Changing an antibody against a bacterial PadR protein, round by round

A lone tryptophan, flanked by an arginine and a glutamate, sat on a strand in the antibody-binding site of a bacterial target, a transcription regulator PadR N-terminal domain-containing protein. The site also took in loops and a helical surface bearing leucines and basic side chains.

The target sequence was: MTQRHGFIGEFEQMVLLAVLQLGTAAYGPDISDELEQKANRRVSRGALYSSLDRLKHKGFLRWEIEGATSERGGHPKRRFEVTPAGLKALRAAHQALANLTAGLEEVLG

The starting binder, an antibody Fv, was: VH: EVQLQQSGAELVKPGASVKLSCTASGFTANFTYLHWVKQRPEKGLEWIGRILPELGLTKYDPKFQDKATITADTSSNTAYLQLSSLTSEDTAVYYCAGQDFDRLGYWGQGTTLTVSS VL: DIQMTQSPASLSASVGETVTITCRASGNIRNFLAWYQQKQGKSPQLLVYNAANLADGVPSRFSGSGSGTQYSLKINSLQPEDFGSYYCQHILYDLYTFGGGTKLEIK

A model of the two together, with the target as the first chain:
């Protein structure tokens, strides 16, 4: 049985890119805002966190819990980071898309 | 355990270029970015730049923009710092460091570069 | 651009004393601040991250505190092995800035 190696769907690619754009401050609400602002992609909280969980289980994302501080208010938050495996999968997807779009600049802009 | 092993000491003449290396071994899934840091004798730490090795994306401190070039080879888990047009101001220890979320959690042993006539 | 001002630049203290090193940011860095120790001839090592969290293996006599623009590293009951240089750093939104360092000498 052939395993699906490193495949990430279009929305999962966008989530990984949003986490990379946010750098060290990639929290769930910020990821949601980044997707809306940069990709015009409004997502439900459930859909976002479901994708984050899937990416973590695939080994493409990791997180740590930050405790509450006086600066950030009363509740711990998860801070997300793309793993090296996630970067490799994202690079493969980016290259595949680049190969398929080569020579289509007139159509795509 | 993650380890960052840097290349050996270099003695070079002014005007030359040099390429320093940093190889990661052990479990490297704990960091995505690799940084280069300069420390001149009896001076503090200066950030040079960083690379996202899997994508080849770099960012530099503006004062190093025309001095330093950071590259990586993911097949060998090795990052490089190339310094051009060397002067005595480039004499320093150069560290590589792996970023763990919001901090540099992994450090190489440093490479001493001496630029001398 | 965020500037980090670390003080004092040097400090002498006796074994058993308590010392405090401070780091001031020119803008709010939201507790994205780390402290490093560098012993003579060695690489820096992480002591504290996220302003107050001790890195694994760091003795409890070290503590970090602060918020907003003001941060401190405190060393209680100073030991001979604590002398060396100390640096703060923040990493936020692709801003990577070290403080100027503090050289801690033991009398």
């Amino acid at each position: 049985m052939t395993q699906r190696h490193g495949f990430i769907g279009e929305f999962e690619q966008m989530v990984l890119l949003a986490v990379l754009q946010l750098g060290t401050a990639a929290y769930g609400p910020d990821i949601s805002d980044e997707l809306e602002q940069k990709a015009n992609r409004r997502v439900s909280r459930g859909a976002l966190y479901s994708s984050l969980d899937r990416l973590k289980h695939k080994g493409f994302l990791r997180w740590e819990i930050e405790g509450a501080t006086s600066e950030r208010g009363g509740h711990p938050k998860r801070r997300f980071e793309v793993t090296p495996a996630g970067l490799k999968a994202l690079r493969a997807a980016h290259q595949a898309l680049a190969n398929l779009t080569a020579g289509l600049e007139e159509v795509l802009g | 355990e993650v380890q960052l092993q840097q290349s050996g000491a270099e003695l070079v003449k002014p005007g030359a270029s040099v390429k320093l290396s940093c190889t990661a071994s052990g479990f490297t899934a704990n960091f995505t970015y690799l940084h280069w840091v300069k420390q001149r004798p009896e001076k503090g730490l200066e950030w040079i730049g960083r690379i996202l090795p899997e994508l080849g994306l770099t960012k530099y401190d503006p004062k190093f923009q025309d001095k330093a070039t950071i590259t990586a080879d993911t097949s060998s888990n090795t990052a490089y710092l190339q310094l051009s047009s060397l002067t005595s101001e480039d004499t320093a220890v150069y560290y590589c460091a792996g970023q763990d979320f919001d901090r540099l959690g992994y450090w190489g042993q440093g490479t001493t570069l001496t630029v001398s006539s | 651009d965020i500037q980090m001002t670390q003080s004092p630049a040097s400090l002498s203290a006796s074994v058993g004393e308590t010392v405090t090193i401070t780091c001031r940011a020119s803008g709010n860095i939201r507790n994205f601040l780390a402290w490093y120790q560098q012993k003579q001839g060695k690489s820096p090592q992480l002591l504290v991250y996220n302003a107050a969290n001790l890195a694994d293996g760091v003795p409890s006599r070290f503590s970090g505190s602060g918020s907003g623009t003001q941060y401190s590293l405190k060393i209680n009951s100073l030991q001979p092995e604590d002398f060396g240089s100390y640096y703060c750093q923040h990493i936020l939104y692709d801003l990577y800035t070290f403080g100027g360092g503090t050289k801690l000498e033991i009398k």

All structures and outcomes here were predicted by computation, and none was tested experimentally. HC and LC mark the binder's heavy and light chains, whose binding loops are called CDRs, and residues with no chain label belong to the target. Numbering runs sequentially along each chain and follows no antibody scheme. Each round began from the current lead, initially the starting design.

In round 1, HC Phe31 to Val with LC Asn28 to Lys was predicted to be neutral for binding. The phenylalanine, in CDR-H1, had only grazed Arg62, Glu81 and Pro84, and the asparagine, in CDR-L1, had grazed Glu71. Neither replacement kept a stable contact, so there was apparently little to lose. The starting design remained the lead.

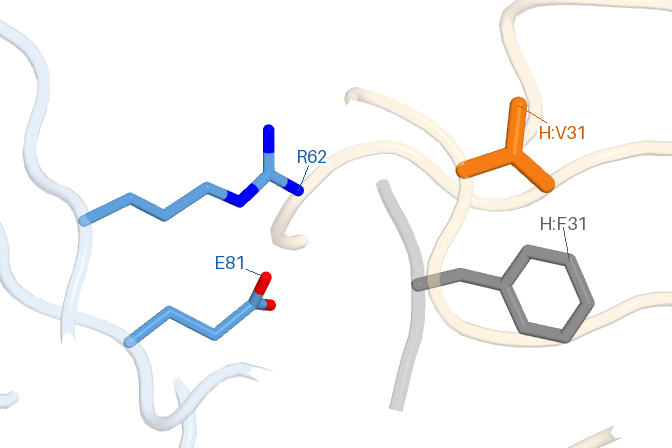
HC Phe31 to Val is shown near Arg62 and Glu81, with the old side chain gray, the new one orange and target residues blue. Dashes in these pictures mark polar contacts in a single prediction; the text counts only contacts that most of the models share.

In round 2, the computed verdict on HC Asp102 to Ser with LC Phe32 to Leu was improved binding. The CDR-H3 aspartate had formed a salt bridge with Arg79 but lay close to the like charges of Glu64 and Glu66. Serine gave up the bridge and plausibly relieved that repulsion. In CDR-L1, phenylalanine had rested against Thr24, Ala25, Tyr27 and Arg79, whereas leucine met only Ala25. The binder shifted, losing a hydrogen bond from HC Thr32 to Val82, while LC Arg30 gained a salt bridge to Asp30 and LC Asp94 a backbone hydrogen bond to Thr24. Both changes were carried forward, and neither could be credited alone.

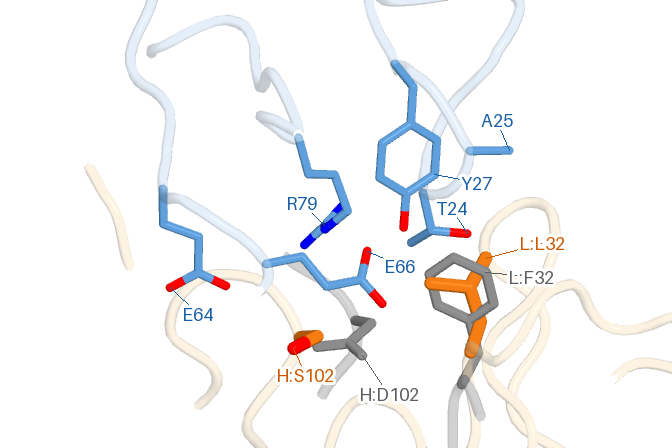
LC Phe32 to Leu and HC Asp102 to Ser are shown with Thr24, Ala25, Tyr27, Glu64, Glu66 and Arg79.

With HC Phe101 to Tyr, LC Arg30 to Tyr and LC Asn31 to Gln in round 3, the modelled association seemed to deteriorate sharply. HC Phe101, in CDR-H3, had lain across Arg62, Trp63, Glu64 and Glu81, while LC Asn31 had merely brushed Arg72. The variant could not be placed reliably on the target. An awkward hydroxyl against the strands or loss of the Asp30 salt bridge might have been responsible. The lead stood.

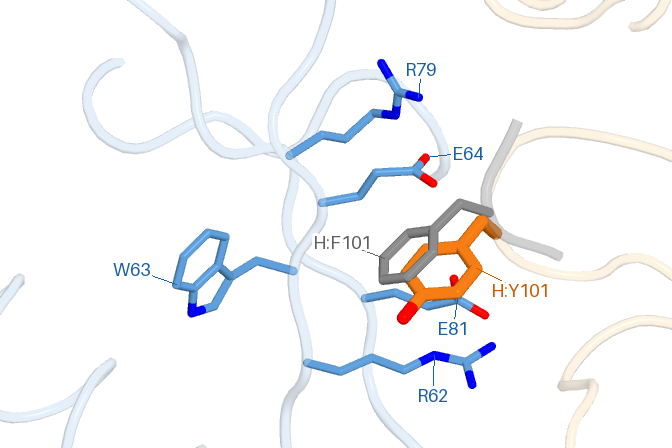
HC Phe101 to Tyr is shown with Arg62, Trp63, Glu64, Arg79 and Glu81.

Given HC Phe31 to Val and LC Asp94 to Ala in round 4, predicted binding dropped. HC position 31 had no stable contact before or after. In CDR-L3, however, alanine lost the aspartate's contact with Gly23 and its backbone hydrogen bond to Thr24. That loss seemed the likelier cause, and a new hydrogen bond from LC Asn50 to Arg79 apparently did not offset it. Neither change was kept.

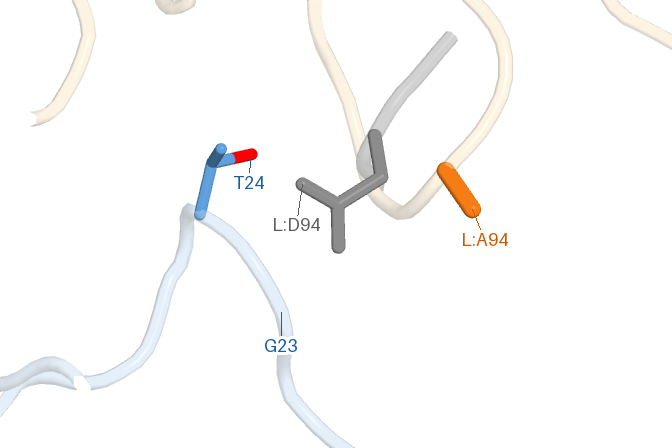
LC Asp94 to Ala is shown beside Gly23 and Thr24.

The round 5 variant, with HC Phe31 to Gly, LC Leu32 to Phe, LC Ile91 to Thr and LC Asp94 to Ala, looked in the prediction like a far worse binder than the current lead. All three original LC residues had touched the stretch from Gly23 to Ala25, so changing them together may have unseated that chain. No dependable bound arrangement emerged to confirm this, and the variant was discarded.

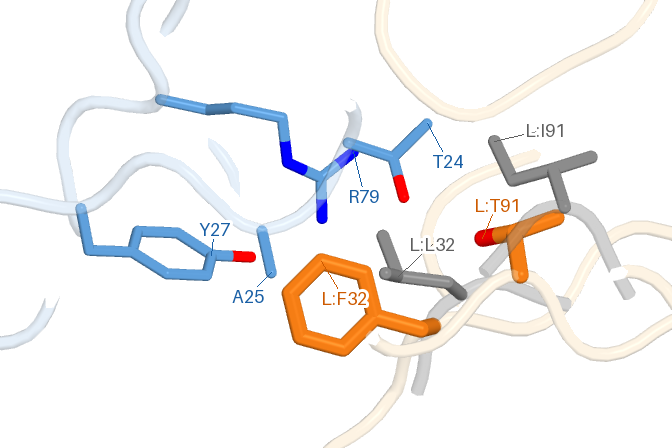
LC Leu32 to Phe and LC Ile91 to Thr are shown with Thr24, Ala25, Tyr27 and Arg79.

In round 6, the variant with HC Phe31 to Gly and HC Arg103 to Lys was expected to bind more weakly than the current lead. Lysine preserved the CDR-H3 salt bridge to Glu64, glycine brushed Pro84, and HC Glu54 traded its Pro84 contact for a salt bridge with Lys88. These contacts did not explain the decline. The lead was unchanged.

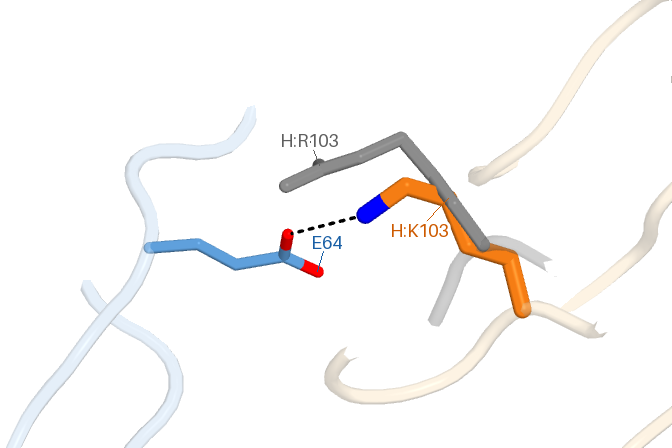
HC Arg103 to Lys is shown beside Glu64.

In round 7, the combination of HC Glu54 to Ile, HC Ser102 to Asp and LC Asp94 to Ala was predicted to be highly unfavorable for binding. It replaced residues touching Pro84, Gly23 and Thr24, and returned a negative charge to a position near Glu64. Repulsion together with a looser hold on the Thr24 loop was plausible, but the complex was too uncertain to inspect. Nothing was carried forward.

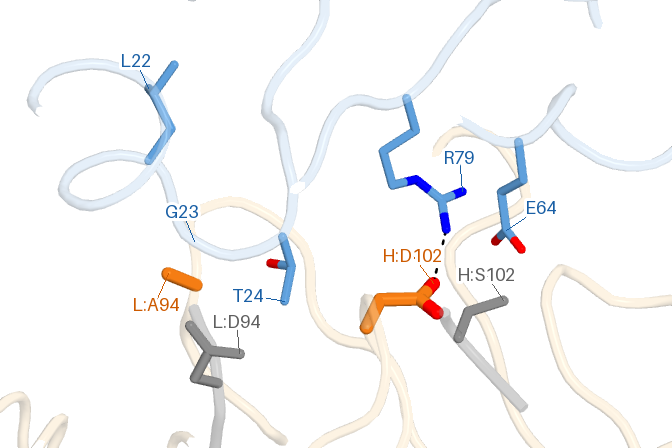
HC Ser102 to Asp and LC Asp94 to Ala are shown with Leu22, Gly23, Thr24, Glu64 and Arg79.

In round 8, the computed verdict on HC Leu52 to His with LC Arg30 to Leu was reduced binding. In CDR-H2, the more polar histidine lost leucine's hydrophobic contact with Leu87. In CDR-L1, the new leucine could not pair with the charge of Asp30 and only skimmed Ala25. Either loss could have mattered, and both changes were set aside.

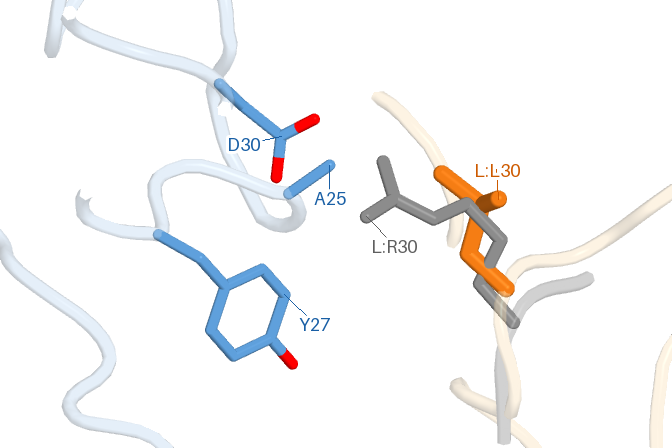
LC Arg30 to Leu is shown with Ala25, Tyr27 and Asp30.

With HC Asn30 to Glu, HC Leu55 to Phe and HC Ser102 to Leu in round 9, the modelled association seemed to improve. Where HC Leu55 in CDR-H2 had met only Leu87, the larger ring spread over Pro84, Leu87, Lys88 and Arg91. HC Leu102 settled against Thr24 and Arg79, recovering the original aspartate's packing without its charge. Lysine and arginine have long hydrocarbon stems, which may explain why nonpolar partners suited both places. HC position 30 made no lasting contact in either form. All three changes entered the lead.

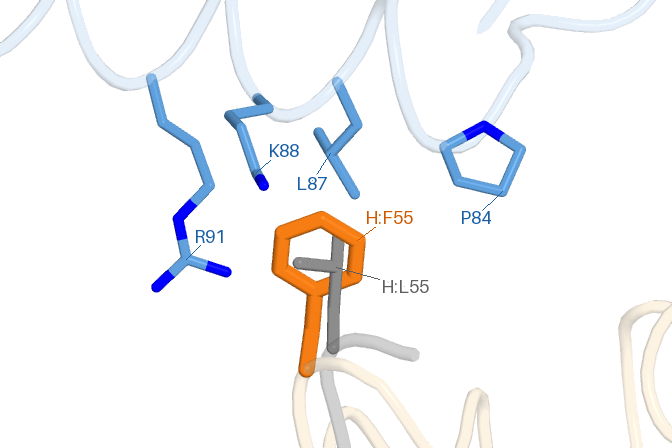
HC Leu55 to Phe is shown with Pro84, Leu87, Lys88 and Arg91.

Given HC Thr28 to Glu, HC Phe31 to Val, HC Glu54 to Ile and LC Ile91 to Gln in round 10, predicted binding rose. The binder shifted, and previously idle CDR-H1 positions reached the helix: HC Glu28 formed a salt bridge with Lys88, and HC Val31 nestled against Pro84, Leu87 and Lys88. HC Ile54 lay on Leu87, Lys88 and Arg91, where glutamate had only grazed Pro84. LC Gln91 kept the backbone hydrogen bond to Thr24.

Elsewhere, HC Phe55 let go of Pro84 and Lys88 and LC Leu32 left Ala25, while HC Leu52 met Leu87, LC Arg30 met Tyr27 and LC Asp94 added a hydrogen bond to the Thr24 backbone. Fuller nonpolar cover of the helix, with a matching charge beside it, was a reasonable explanation, although no change was isolated. All four were kept.

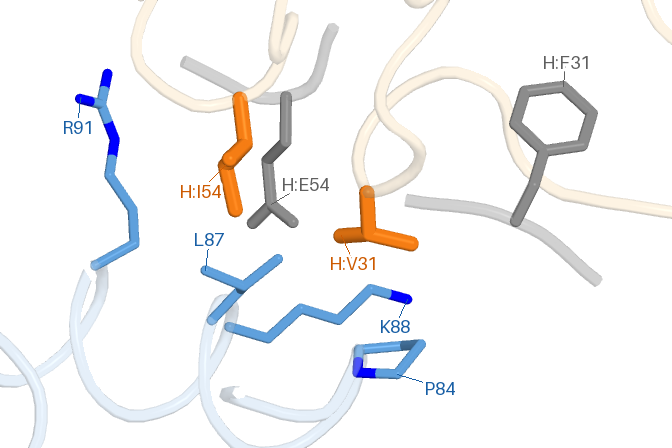
HC Phe31 to Val and HC Glu54 to Ile are shown with Pro84, Leu87, Lys88 and Arg91, with the old binder laid onto the new pose.

The round 11 variant, with HC Leu57 to Ile, LC Asp94 to Ala and LC Tyr96 to Trp, looked in the prediction like neither a better nor a worse binder than the current lead. HC position 57, in CDR-H2, had no stable contact either way. Alanine again lost the hold on Gly23 and Thr24, but tryptophan, also in CDR-L3, pressed against Thr24 where tyrosine had hardly reached. Loss and gain may have cancelled, and the lead stood.

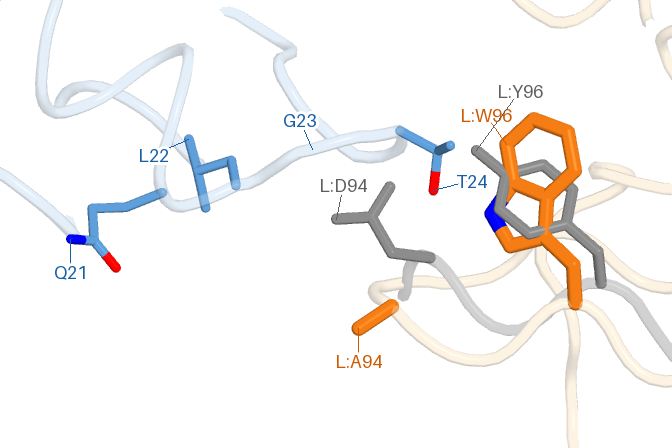
LC Asp94 to Ala and LC Tyr96 to Trp are shown with Gln21, Leu22, Gly23 and Thr24.

In round 12, the variant with HC Phe101 to Ile, LC Leu92 to Trp, LC Asp94 to Pro and LC Tyr96 to Trp was expected to bind more weakly than the current lead. Isoleucine touched only Glu64, losing the packing on Arg62, Trp63 and Glu81 and a backbone hydrogen bond to Glu81. Its neighbors suffered too, as HC Asp100 parted from Arg62 and HC Leu102 from Arg79. LC Pro94 lost the Thr24 loop, which LC Trp96 only brushed. New contacts from LC Trp92 to Ala25 and Tyr27 apparently could not compensate, and the variant was dropped.

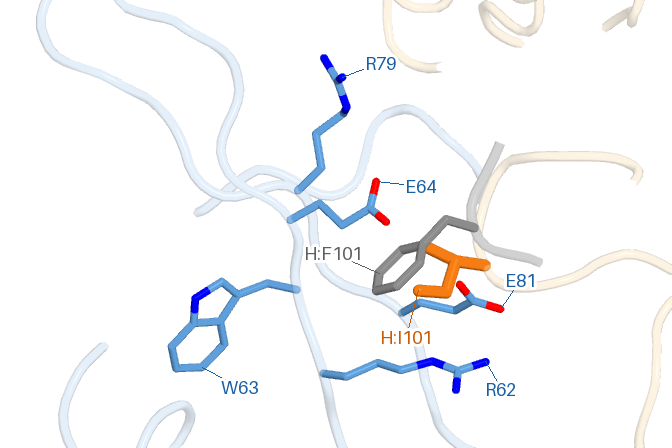
HC Phe101 to Ile is shown with Arg62, Trp63, Glu64, Arg79 and Glu81.

In round 13, the set of HC Phe55 to Trp, HC Leu57 to Ser, HC Asp100 to Gln and LC Asp94 to Gly was predicted to be strongly unfavorable for binding. Phenylalanine had touched Leu20, Leu87, Leu90 and Arg91. The bulkier tryptophan kept only Leu90 and Arg91, and HC Ile54 also slipped off Leu87. Glutamine lost the Arg62 salt bridge, glycine only skimmed Thr24, and HC position 57 remained unengaged. Simultaneous losses on helix, strand and loop probably added up. None of these changes was kept.

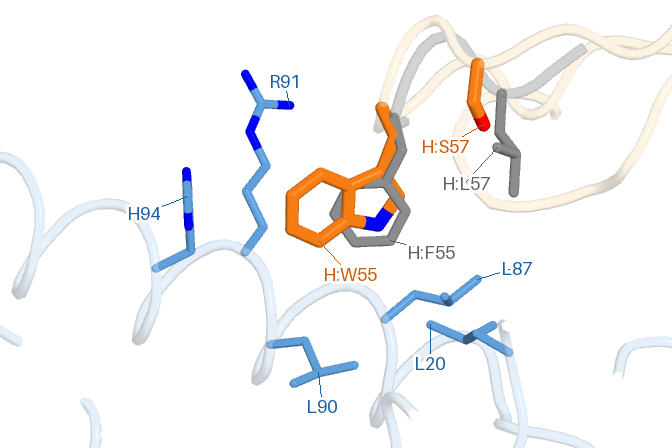
HC Phe55 to Trp and HC Leu57 to Ser are shown with Leu20, Leu87, Leu90, Arg91 and His94.

In round 14, the computed verdict on HC Asp100 to Asn, HC Phe101 to His, LC Asn50 to Phe and LC Tyr96 to Phe was essentially unchanged binding. The Arg62 salt bridge and the Trp63 contact disappeared, but histidine's flat ring still lay against Arg62, Glu64 and Glu81 and hydrogen bonded to Glu81. LC Phe50, in CDR-L2, exchanged a hydrogen bond to Arg79 for packing against Glu64, Glu66 and Arg79, and LC Phe96 settled on Thr24. These gains may have balanced the losses. The lead stayed in place.

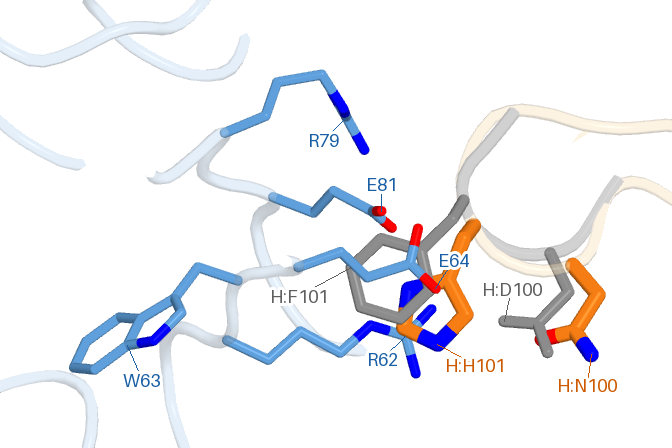
HC Phe101 to His and HC Asp100 to Asn are shown with Arg62, Trp63, Glu64, Arg79 and Glu81.

With HC Leu52 to Phe, HC Phe101 to Leu and LC Tyr49 to Phe in round 15, the modelled association seemed to deteriorate severely. HC Leu52 had rested on Leu87 and HC Phe101 on the strands, while the framework residue LC Tyr49 had only grazed Glu64. Crowding at the helix or removal of the ring from the strands could have been the cause, but no trustworthy placement emerged to tell them apart. The variant was discarded.

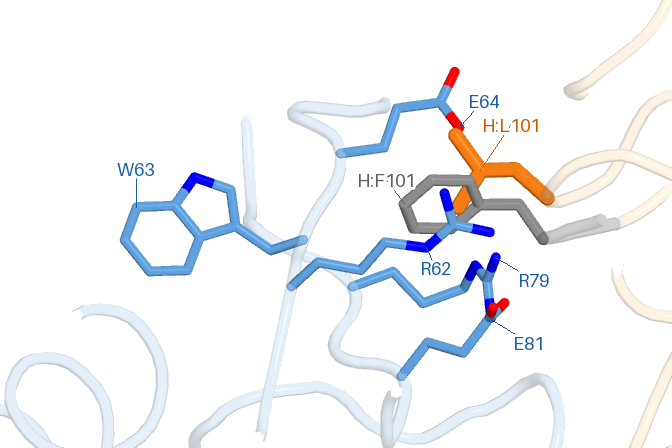
HC Phe101 to Leu is shown with Arg62, Trp63, Glu64, Arg79 and Glu81.

Given HC Ile54 to Ser, HC Phe55 to Ile and LC Arg30 to Leu in round 16, predicted binding dropped. The small, polar serine only skimmed the helix. HC Ile55 met Leu87, Lys88 and Arg91, with a backbone hydrogen bond to Arg91, but no longer reached Leu20 or Leu90. LC Leu30 lost both Tyr27 and the Asp30 salt bridge. The binder also moved, separating HC Glu28 from Lys88 and HC Val31 from Pro84 and Leu87, which suggested that these contacts depended on one another. The lead was retained.

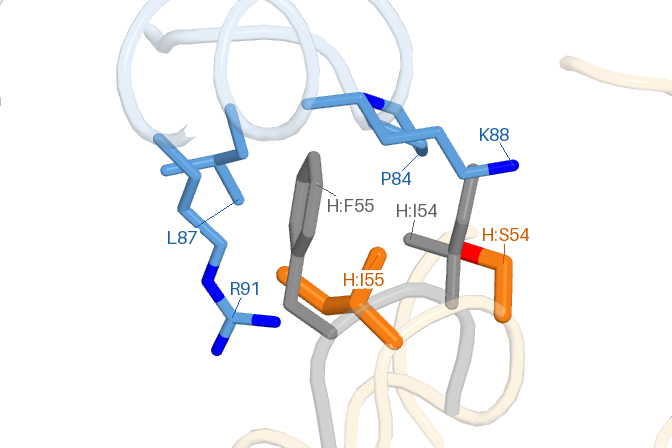
HC Phe55 to Ile and HC Ile54 to Ser are shown with Pro84, Leu87, Lys88 and Arg91, with the old binder laid onto the new pose.

The round 17 variant, with HC Ala29 to Val and HC Leu57 to Ile, looked in the prediction like about as good a binder as the current lead. These were conservative changes in CDR-H1 and CDR-H2, and neither position engaged the target before or after, which probably explained the result. Neither was adopted.

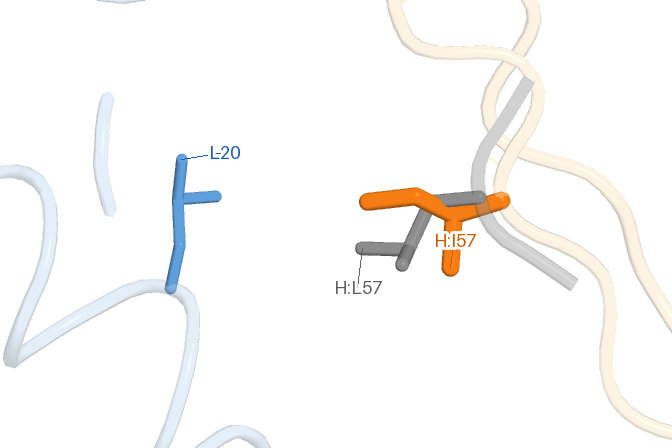
HC Leu57 to Ile is shown with Leu20.

The best design overall came from round 10 and was predicted to bind far better than the start. It carried HC Thr28 to Glu, HC Asn30 to Glu, HC Phe31 to Val, HC Glu54 to Ile, HC Leu55 to Phe, HC Asp102 to Leu, LC Phe32 to Leu and LC Ile91 to Gln.

Its sequence was: VH: EVQLQQSGAELVKPGASVKLSCTASGFEAEVTYLHWVKQRPEKGLEWIGRILPIFGLTKYDPKFQDKATITADTSSNTAYLQLSSLTSEDTAVYYCAGQDFLRLGYWGQGTTLTVSS VL: DIQMTQSPASLSASVGETVTITCRASGNIRNLLAWYQQKQGKSPQLLVYNAANLADGVPSRFSGSGSGTQYSLKINSLQPEDFGSYYCQHQLYDLYTFGGGTKLEIK

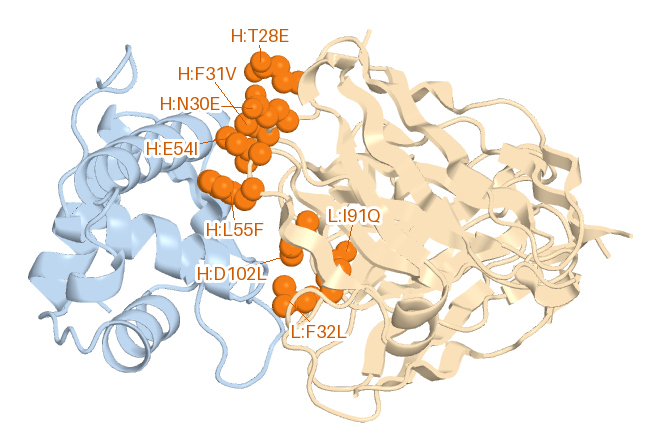
The whole final complex is shown with the target pale blue, the binder pale orange and the side chains that differ from the start as orange spheres.

The predictions favored a binder that held three parts of this target together, although the preferences at single positions were inferences from grouped changes. On the helix from Pro84 to Arg91, they favored nonpolar side chains around Leu87, namely HC Val31, HC Leu52, HC Ile54 and HC Phe55, with acidic HC Glu28 facing Lys88. Context mattered, since that valine and isoleucine also appeared in variants that fared worse.

On the strands around Trp63, they favored a compact flat ring at HC position 101. Phenylalanine served, and histidine was tolerated in one combination, while variants with tyrosine, isoleucine or leucine all declined. Beside it they favored an uncharged residue such as HC Leu102, with HC Arg103 pairing with Glu64 and HC Asp100 with Arg62, though the latter bridge was not indispensable.

Around the Thr24 loop, they favored backbone hydrogen bonds from LC Gln91, LC Tyr93 and LC Asp94, with basic LC Arg30 reaching Asp30. Overall, the predictions argued against an acid at HC position 102, against polar or bulkier replacements within the finished CDR-H2 cluster, and against giving up LC Arg30 or LC Asp94 without a compensating contact.